The target is a PqqD family chaperone of lasso peptide biosynthesis from Streptomyces: MKLSLARDVTLTPVDSGAVLLDGRRGRYYQLNASGSAILHKLLDGDTPAAAAASLSESAPVSEERVHQDVLALVRSLSEADLVEVTQ

The starting binder is a nanobody of 123 residues: QVQLVETGGGLVQPGGSLRLSCTASGFTFSNYAMNWVRQAPGKGLEWLSRIRGSDGTTKYADSVKGRFTISRDNAKNTLYLQMNSLQPDDTAVYFCARSEDGKRELDAMLDSWGQGTQVTVSS

The two are predicted to dock like this:
Amino acid sequence: MKLSLARDVTLTPVDSGAVLLDGRRGRYYQLNASGSAILHKLLDGDTPAAAAASLSESAPVSEERVHQDVLALVRSLSEADLVEVTQ
Amino acid sequence: QVQLVETGGGLVQPGGSLRLSCTASGFTFSNYAMNWVRQAPGKGLEWLSRIRGSDGTTKYADSVKGRFTISRDNAKNTLYLQMNSLQPDDTAVYFCARSEDGKRELDAMLDSWGQGTQVTVSS
């Protein structure tokens, strides 16, 4: 799986997360710190499993729970047309 | 009819300051969050800042934090952006935009936009 930002979507870092602005629709989406961390791992080329393994090393939650959160975020961003996913 | 009109743009030298205004009409201003967004030549839209109507809470893009200050005057239906320490990279059309004054971290719409005001930072 490979994930990238959709066309005309910009990512703006903020203190405790990020803002995605969809320039086509005029909508923005705020990610908290964990959502931002997940997205950065995926944009850097990590698979969902690799991102979950890496992020769970520094958190008091199971790798399986993190993996579920990663997959849920990918689904939400894809349904909002904020990212493109290729297999 | 919702209207947002930006004013206060212009030409400034590097290191200079400008204050942008956005006058709102056609809706209850204090019920909405207000945002500043800019578009530099040849670039995509960049979200800059938001101020909530309910409690005045602010948020800033890292690129402008410490240099720009968002504020609002609900009695005058006016949104402001004080821009200090301006640099050539701040050259853009600046838009104000309205969004729901919700608490959600995701999925907010900038449902009404102004026409924009040009800011040019050049020596």

Residues are numbered sequentially along each chain, not by an antibody scheme. All structures and binding effects described here are computed, and none has been measured.

The site lies mostly on the target's strands. The binder's CDR3 loop runs along target Gly26 to Gln30, with backbone hydrogen bonds from binder Ala108 to target Tyr28 and from binder Leu110 to target Gly26. In the binder's framework, Trp47 rests against target Val14 and Val19, Leu45 and Asp62 hydrogen-bond to target Thr10 and Pro13 respectively, and Lys65 forms a salt bridge with target Asp15. Every replacement is made in the binder, on the best design so far, called the working design.

The first design is Arg104Ile + Asp107Ile, both in CDR3. Arg104 has no stable contact, while Asp107 forms a salt bridge with target Arg27 and lies against target Tyr29. The pair is expected to reduce affinity. No reliable bound arrangement emerges, so the cause is uncertain, although two new hydrophobic side chains may suit a partly exposed loop poorly.

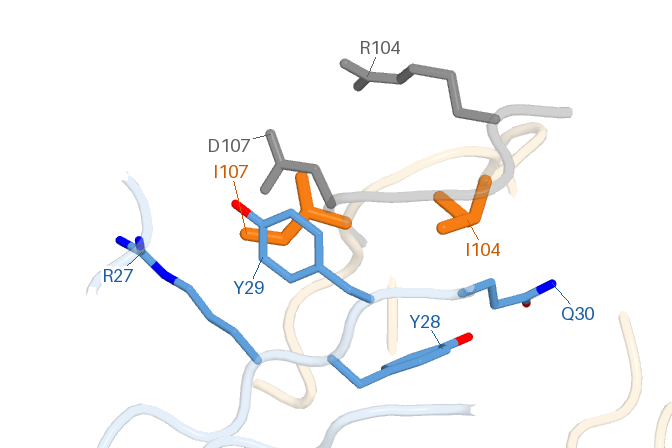
Asp107Ile + Arg104Ile near target Arg27, Tyr28, Tyr29 and Gln30, with old side chains gray, new ones orange and target residues blue. Dashes in these pictures mark polar contacts in a single prediction; the text counts only contacts that most of the models share.

Glu100Arg + Asp107Tyr + Met109Glu also alters the starting CDR3. Glu100 has no lasting partner, Asp107 meets target Arg27 and Tyr29, and Met109 leans on that same arginine. The combination is computed to be favorable and becomes the working design. Tyr107 gives up the salt bridge but still touches target Tyr29, and Glu109 lies along target Arg27. Target Tyr28 gains packing from binder Arg50 and loses it from Leu110. An aromatic neighbor for the target's tyrosine and an acid near its arginine plausibly help, but no single replacement can be credited.

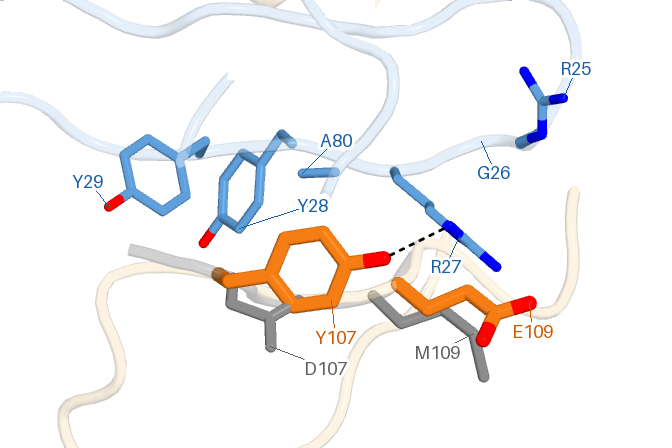
Asp107Tyr + Met109Glu beside target Arg25 to Tyr29.

Arg50Ile + Glu109Gln replaces a CDR2 arginine that packs and hydrogen-bonds with target Tyr28, along with the glutamate beside target Arg27. Predicted affinity is essentially unchanged, and the working design stays. Ile50 only grazes target Tyr28, but binder Leu110 regains that ring and Gln109 bonds to the backbone of target Arg25. The gains may offset the losses.

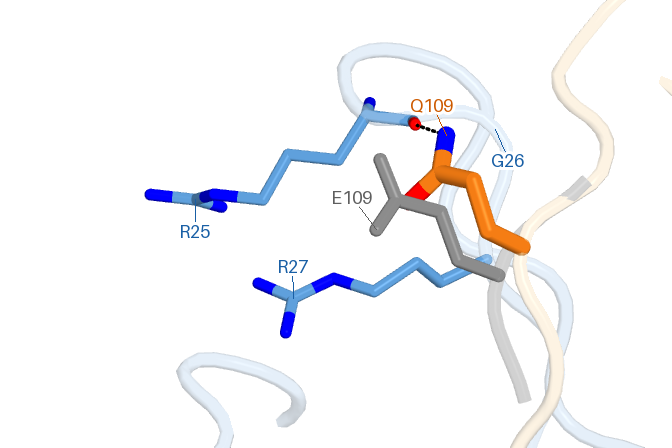
Glu109Gln with target Arg25, Gly26 and Arg27.

In Leu106Thr + Leu110Gln, two CDR3 leucines become polar. Leu106 shares a backbone hydrogen bond with target Gln30, and Leu110 both bonds to and covers target Gly26. A large reduction in affinity is expected, and the binder cannot be placed with confidence. The new residues could make the same backbone bonds, so the loss of nonpolar side-chain surface is a reasonable suspect.

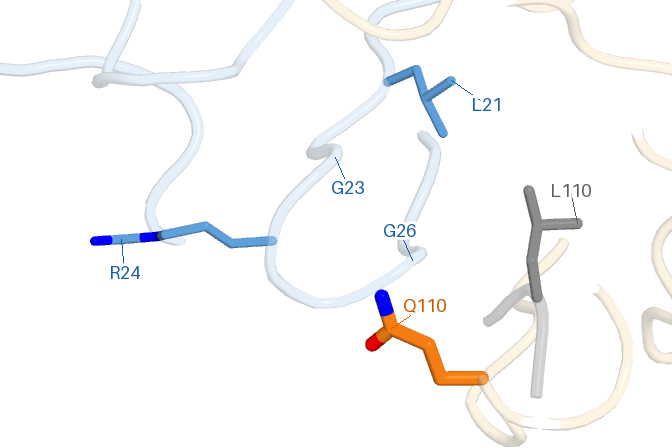
Leu110Gln, overlaid on the earlier design's pose, near target Leu21, Gly23, Arg24 and Gly26.

The next design is Asn35Tyr + Glu105Lys + Ala108Pro. Asn35 in CDR1 brushes target Tyr28, Glu105 has no steady contact, and Ala108 packs against that tyrosine while bonding to its backbone. This set is computed to be unfavorable. Tyr35 adds packing and a hydrogen bond to target Tyr28, Pro108 keeps both kinds of contact made by alanine, and Lys105 finds no partner. Binder Arg50 leaves target Tyr28, and Leu106 loses its bond to target Gln30. Proline lacks an amide hydrogen and may fit a strand pairing poorly, but the contacts do not single out a cause.

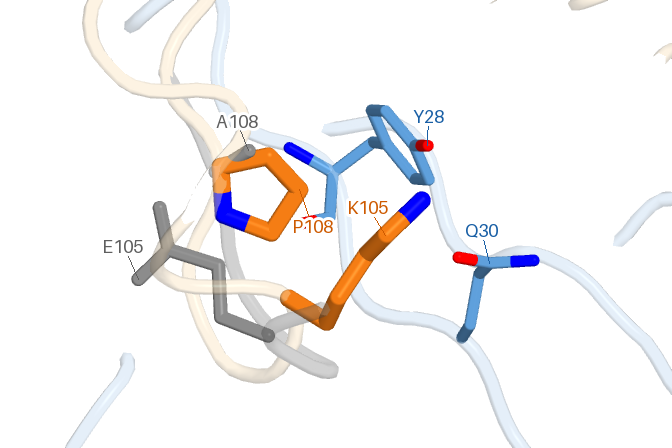
Ala108Pro + Glu105Lys near target Tyr28 and Gln30.

Arg50Tyr + Tyr107His + Leu110Val changes the residues that meet target Tyr28, Tyr29 and Gly26, respectively. It is expected to reduce affinity sharply. No dependable complex is obtained. Valine is shorter than leucine and branches next to the backbone, so it may cover the target less well, though the other replacements could share the blame.

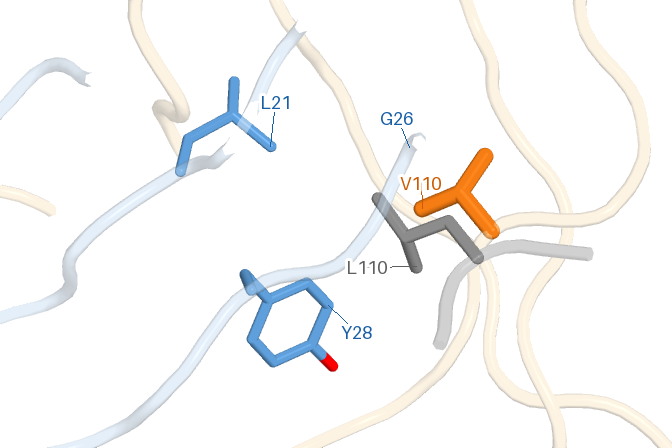
Leu110Val with target Leu21, Gly26 and Tyr28.

Arg50Tyr + Ala108Asp + Leu110Ser replaces two residues packed against target Tyr28 and the leucine over target Gly26. The computed effect is strongly unfavorable, again without a trustworthy pose. A carboxylate pressed against an aromatic ring and a small hydroxyl in place of leucine would both be poor matches for a nonpolar surface, which may explain the result.

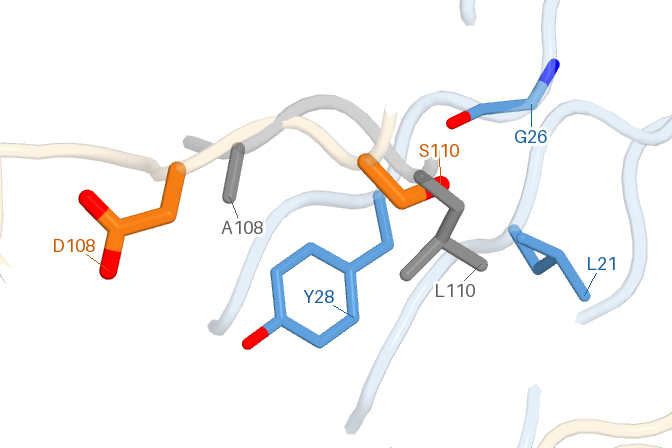
Ala108Asp + Leu110Ser, overlaid on the earlier design's pose, near target Leu21, Gly26 and Tyr28.

Thr57Asp + Ala108Val pairs a CDR2 position that has no stable contact with the alanine on target Tyr28. It is expected to enhance affinity greatly, and both replacements enter the working design. Val108 keeps the backbone bond and packing, while Asp57 remains unengaged. Binder Leu110 now also reaches target Tyr28, as Arg50 withdraws from it and Leu106 loses its bond to target Gln30. Valine probably fills the space beside the ring better than alanine, although an indirect contribution from Asp57 cannot be excluded.

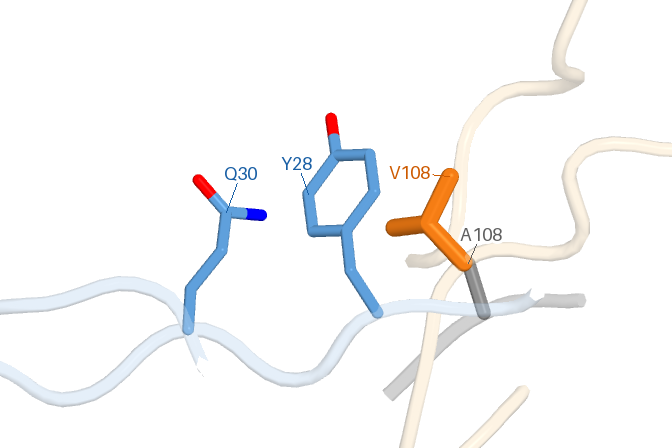
Ala108Val beside target Tyr28 and Gln30.

Tyr107Asp + Glu109Met restores two starting residues. At this stage Tyr107 touches target Arg27 and Tyr29, and Glu109 also touches that arginine. The reversal is computed to be highly unfavorable. Asp107 recovers its salt bridge and Met109 packs against target Arg27, while binder Asp62 comes close to the like-charged target Asp15. These contacts hardly explain so large a loss, but they show that recovering a salt bridge need not improve a design.

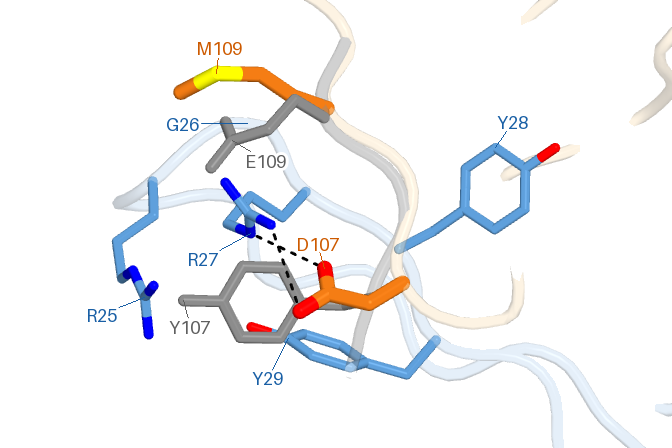
Tyr107Asp + Glu109Met along target Arg25 to Tyr29.

In Leu106Tyr + Tyr107Lys, both old residues rest on target Tyr29, and Tyr107 also meets target Arg27. The computed effect is neutral, so the pair is not kept. The packing persists, and binder Tyr106 and Glu105 gain backbone hydrogen bonds with target Gln30. These may compensate for placing the positive Lys107 next to target Arg27.

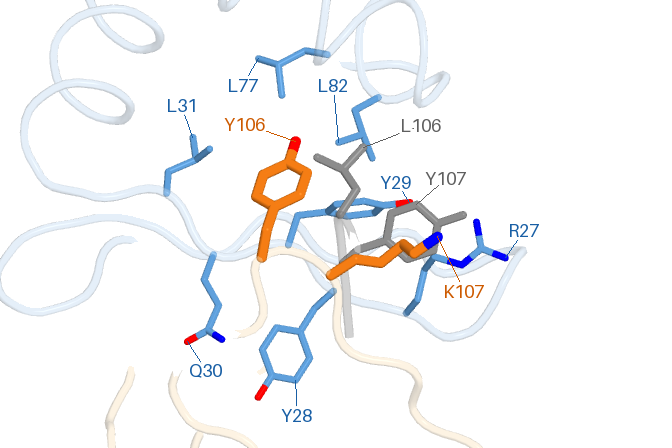
Leu106Tyr + Tyr107Lys with target Arg27 to Leu31, Leu77 and Leu82.

Tyr107Glu + Leu110Phe replaces the tyrosine on target Arg27 and Tyr29 and the leucine on target Gly26 and Tyr28. Affinity is expected to fall steeply, and no convincing bound structure is found. Glutamate might seem a natural partner for the arginine, but any attraction is perhaps outweighed by lost packing or by the bulk of a rigid ring at binder position 110.

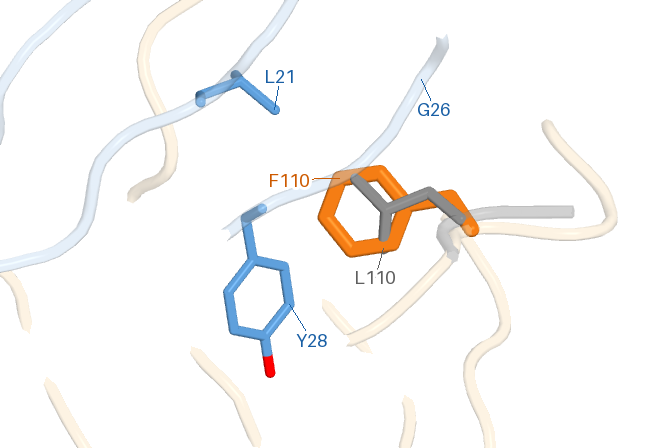
Leu110Phe near target Leu21, Gly26 and Tyr28.

Arg50Ala + Leu106Ile shortens an arginine that now scarcely reaches target Tyr28 and reshapes the leucine on target Tyr29. No appreciable change in affinity is predicted, and the working design is retained. Ile106 keeps the packing and adds a backbone bond to target Gln30, while Ala50 stays marginal. The long Arg50 side chain appears dispensable here.

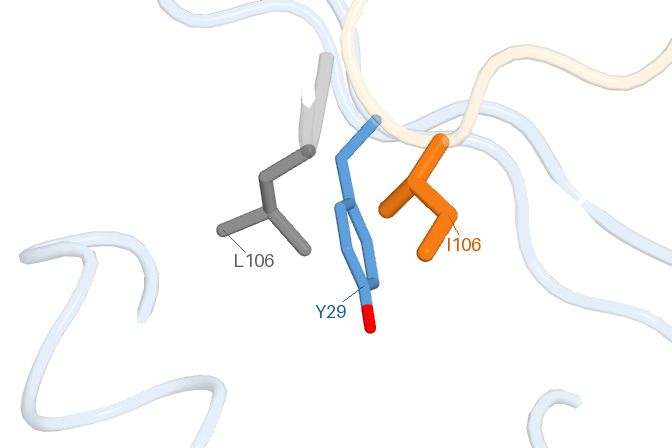
Leu106Ile beside target Tyr29, with the old binder overlaid on the new pose.

Arg52Ser + Leu106Phe removes a CDR2 arginine with no steady contact and puts a ring in place of the leucine on target Tyr29. This design is computed to be very unfavorable. Phe106 sits elsewhere, against target Asp69, Ala72 and Leu73, with a backbone bond to target Asn32. Binder Lys59 also loses a hydrogen bond to target Gln30. The loop seems to have shifted to a less suitable position, and either replacement could be responsible.

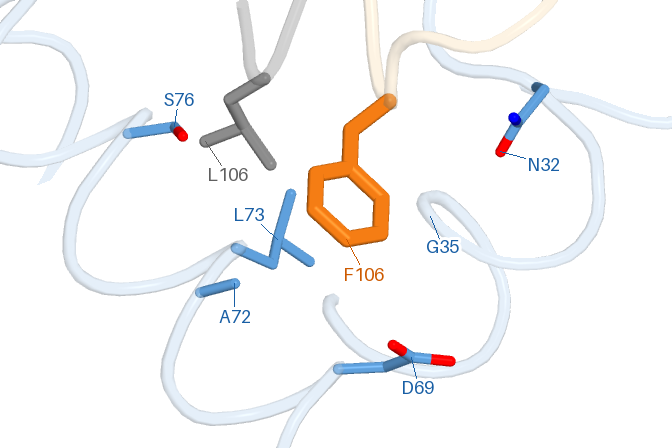
Leu106Phe near target Asn32, Asp69, Ala72 and Leu73, with the old binder overlaid on the new pose.

Leu106Trp + Tyr107Gly enlarges one residue on target Tyr29 and strips the side chain from its neighbor, which touches target Arg27 and Tyr29. The pair is expected to enhance affinity and is carried forward. Trp106 spans target Tyr29, Leu31 and the helix residue Ser76. Gly107 forms a backbone bond with target Tyr28, which also gains packing and a hydrogen bond from binder Glu105. Glycine's flexibility may let the loop pair more closely with the strand while the broad indole takes over the packing.

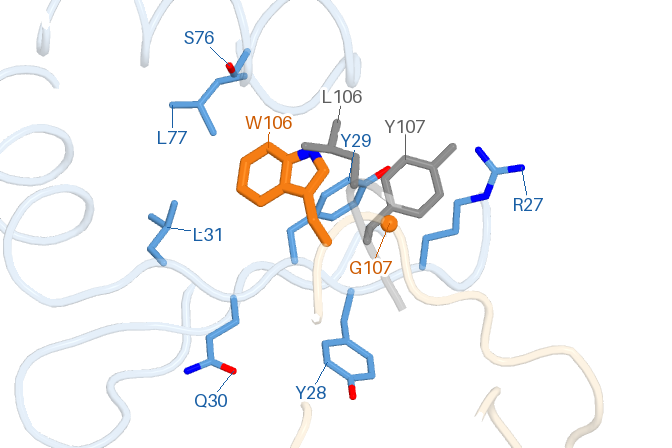
Leu106Trp + Tyr107Gly with target Arg27 to Leu31, Ser76 and Leu77.

Lys59Thr + Trp106Thr shortens two side chains. Lys59 in CDR2 lies against target Val14 and Gln30 and hydrogen-bonds to the latter, while Trp106 covers target Tyr29, Leu31 and Ser76. The prediction is a marked reduction in affinity. Thr59 retains only target Val14, and Thr106 hardly reaches target Tyr29. Binder Trp47 and Glu105 both lose target Tyr28, although Arg50 bonds to it again. Threonine is probably too short at one or both positions.

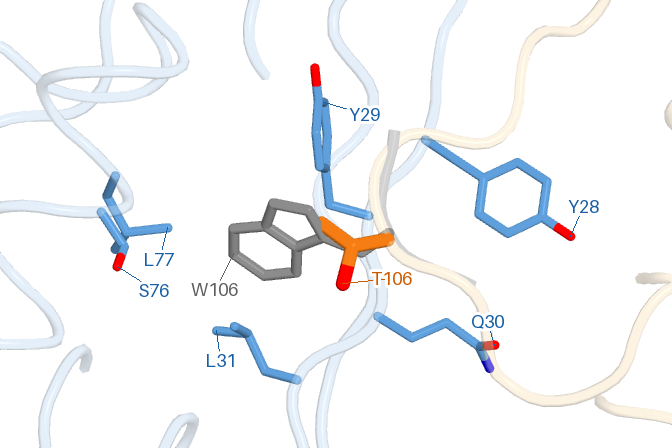
Trp106Thr with target Tyr28 to Leu31, Ser76 and Leu77.

Gly107Ala + Leu110Phe enlarges the glycine bonded to target Tyr28 and the leucine covering target Gly26 and Tyr28. Together they are computed to be strongly unfavorable. Phe110 keeps leucine's contacts and adds target Leu21, but Ala107 trades its backbone bond for packing against target Tyr29. Binder Glu105 loses target Tyr28 and Leu45 loses target Gly23, though Trp106 gains a backbone bond to target Gln30. Added bulk at either position may displace the surrounding contacts.

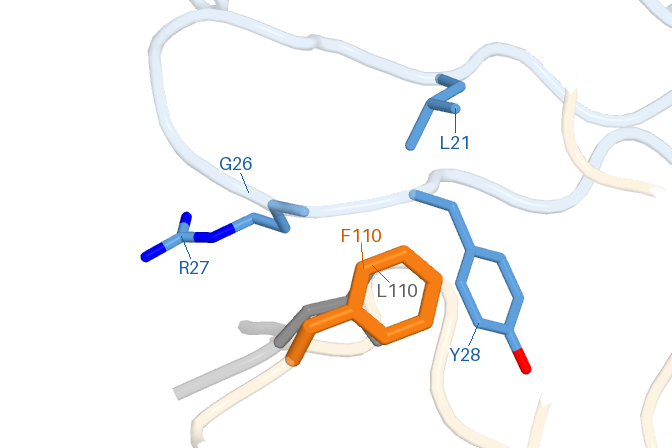
Leu110Phe with target Leu21, Gly26, Arg27 and Tyr28.

The best design overall carries Thr57Asp + Glu100Arg + Leu106Trp + Asp107Gly + Ala108Val + Met109Glu relative to the start. Its interface is predicted with confidence, and it is expected to have much greater affinity than the starting nanobody.

Its sequence is: QVQLVETGGGLVQPGGSLRLSCTASGFTFSNYAMNWVRQAPGKGLEWLSRIRGSDGDTKYADSVKGRFTISRDNAKNTLYLQMNSLQPDDTAVYFCARSRDGKREWGVELDSWGQGTQVTVSS

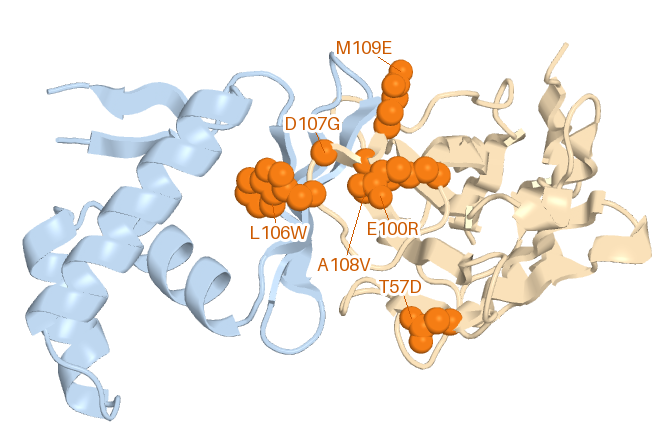
The whole final complex, with the target pale blue, the binder pale orange and the side chains that differ from the start as orange spheres.

For this target, the predictions favor a CDR3 whose backbone pairs with target Gly26, Tyr28 and Gln30 while its side chains cover the adjoining surface. The preferred loop has tryptophan at 106, reaching from target Tyr29 to the helix, together with glycine at 107. It continues with a compact hydrophobic valine at 108 on target Tyr28, glutamate at 109 beside target Arg27, and leucine at 110 over target Gly26. Glutamine also appears acceptable at 109. Binder Glu105 and Lys59 add hydrogen bonds, and framework Leu45, Trp47, Asp62 and Lys65 hold the neighboring surface, though these four are never varied. Binder Arg50 and a salt bridge from position 107 both seem unnecessary.

The predictions disfavor designs with threonine at binder position 106, proline or aspartate at 108, or an acid returned to 107. An aromatic ring at 106 is not sufficient in itself, as the phenylalanine design shows. Every design that replaces Leu110, whether with a smaller, more polar or larger residue, is computed to be strongly unfavorable. Because all replacements are made in groups, these preferences are best read as guidance for the loop as a whole.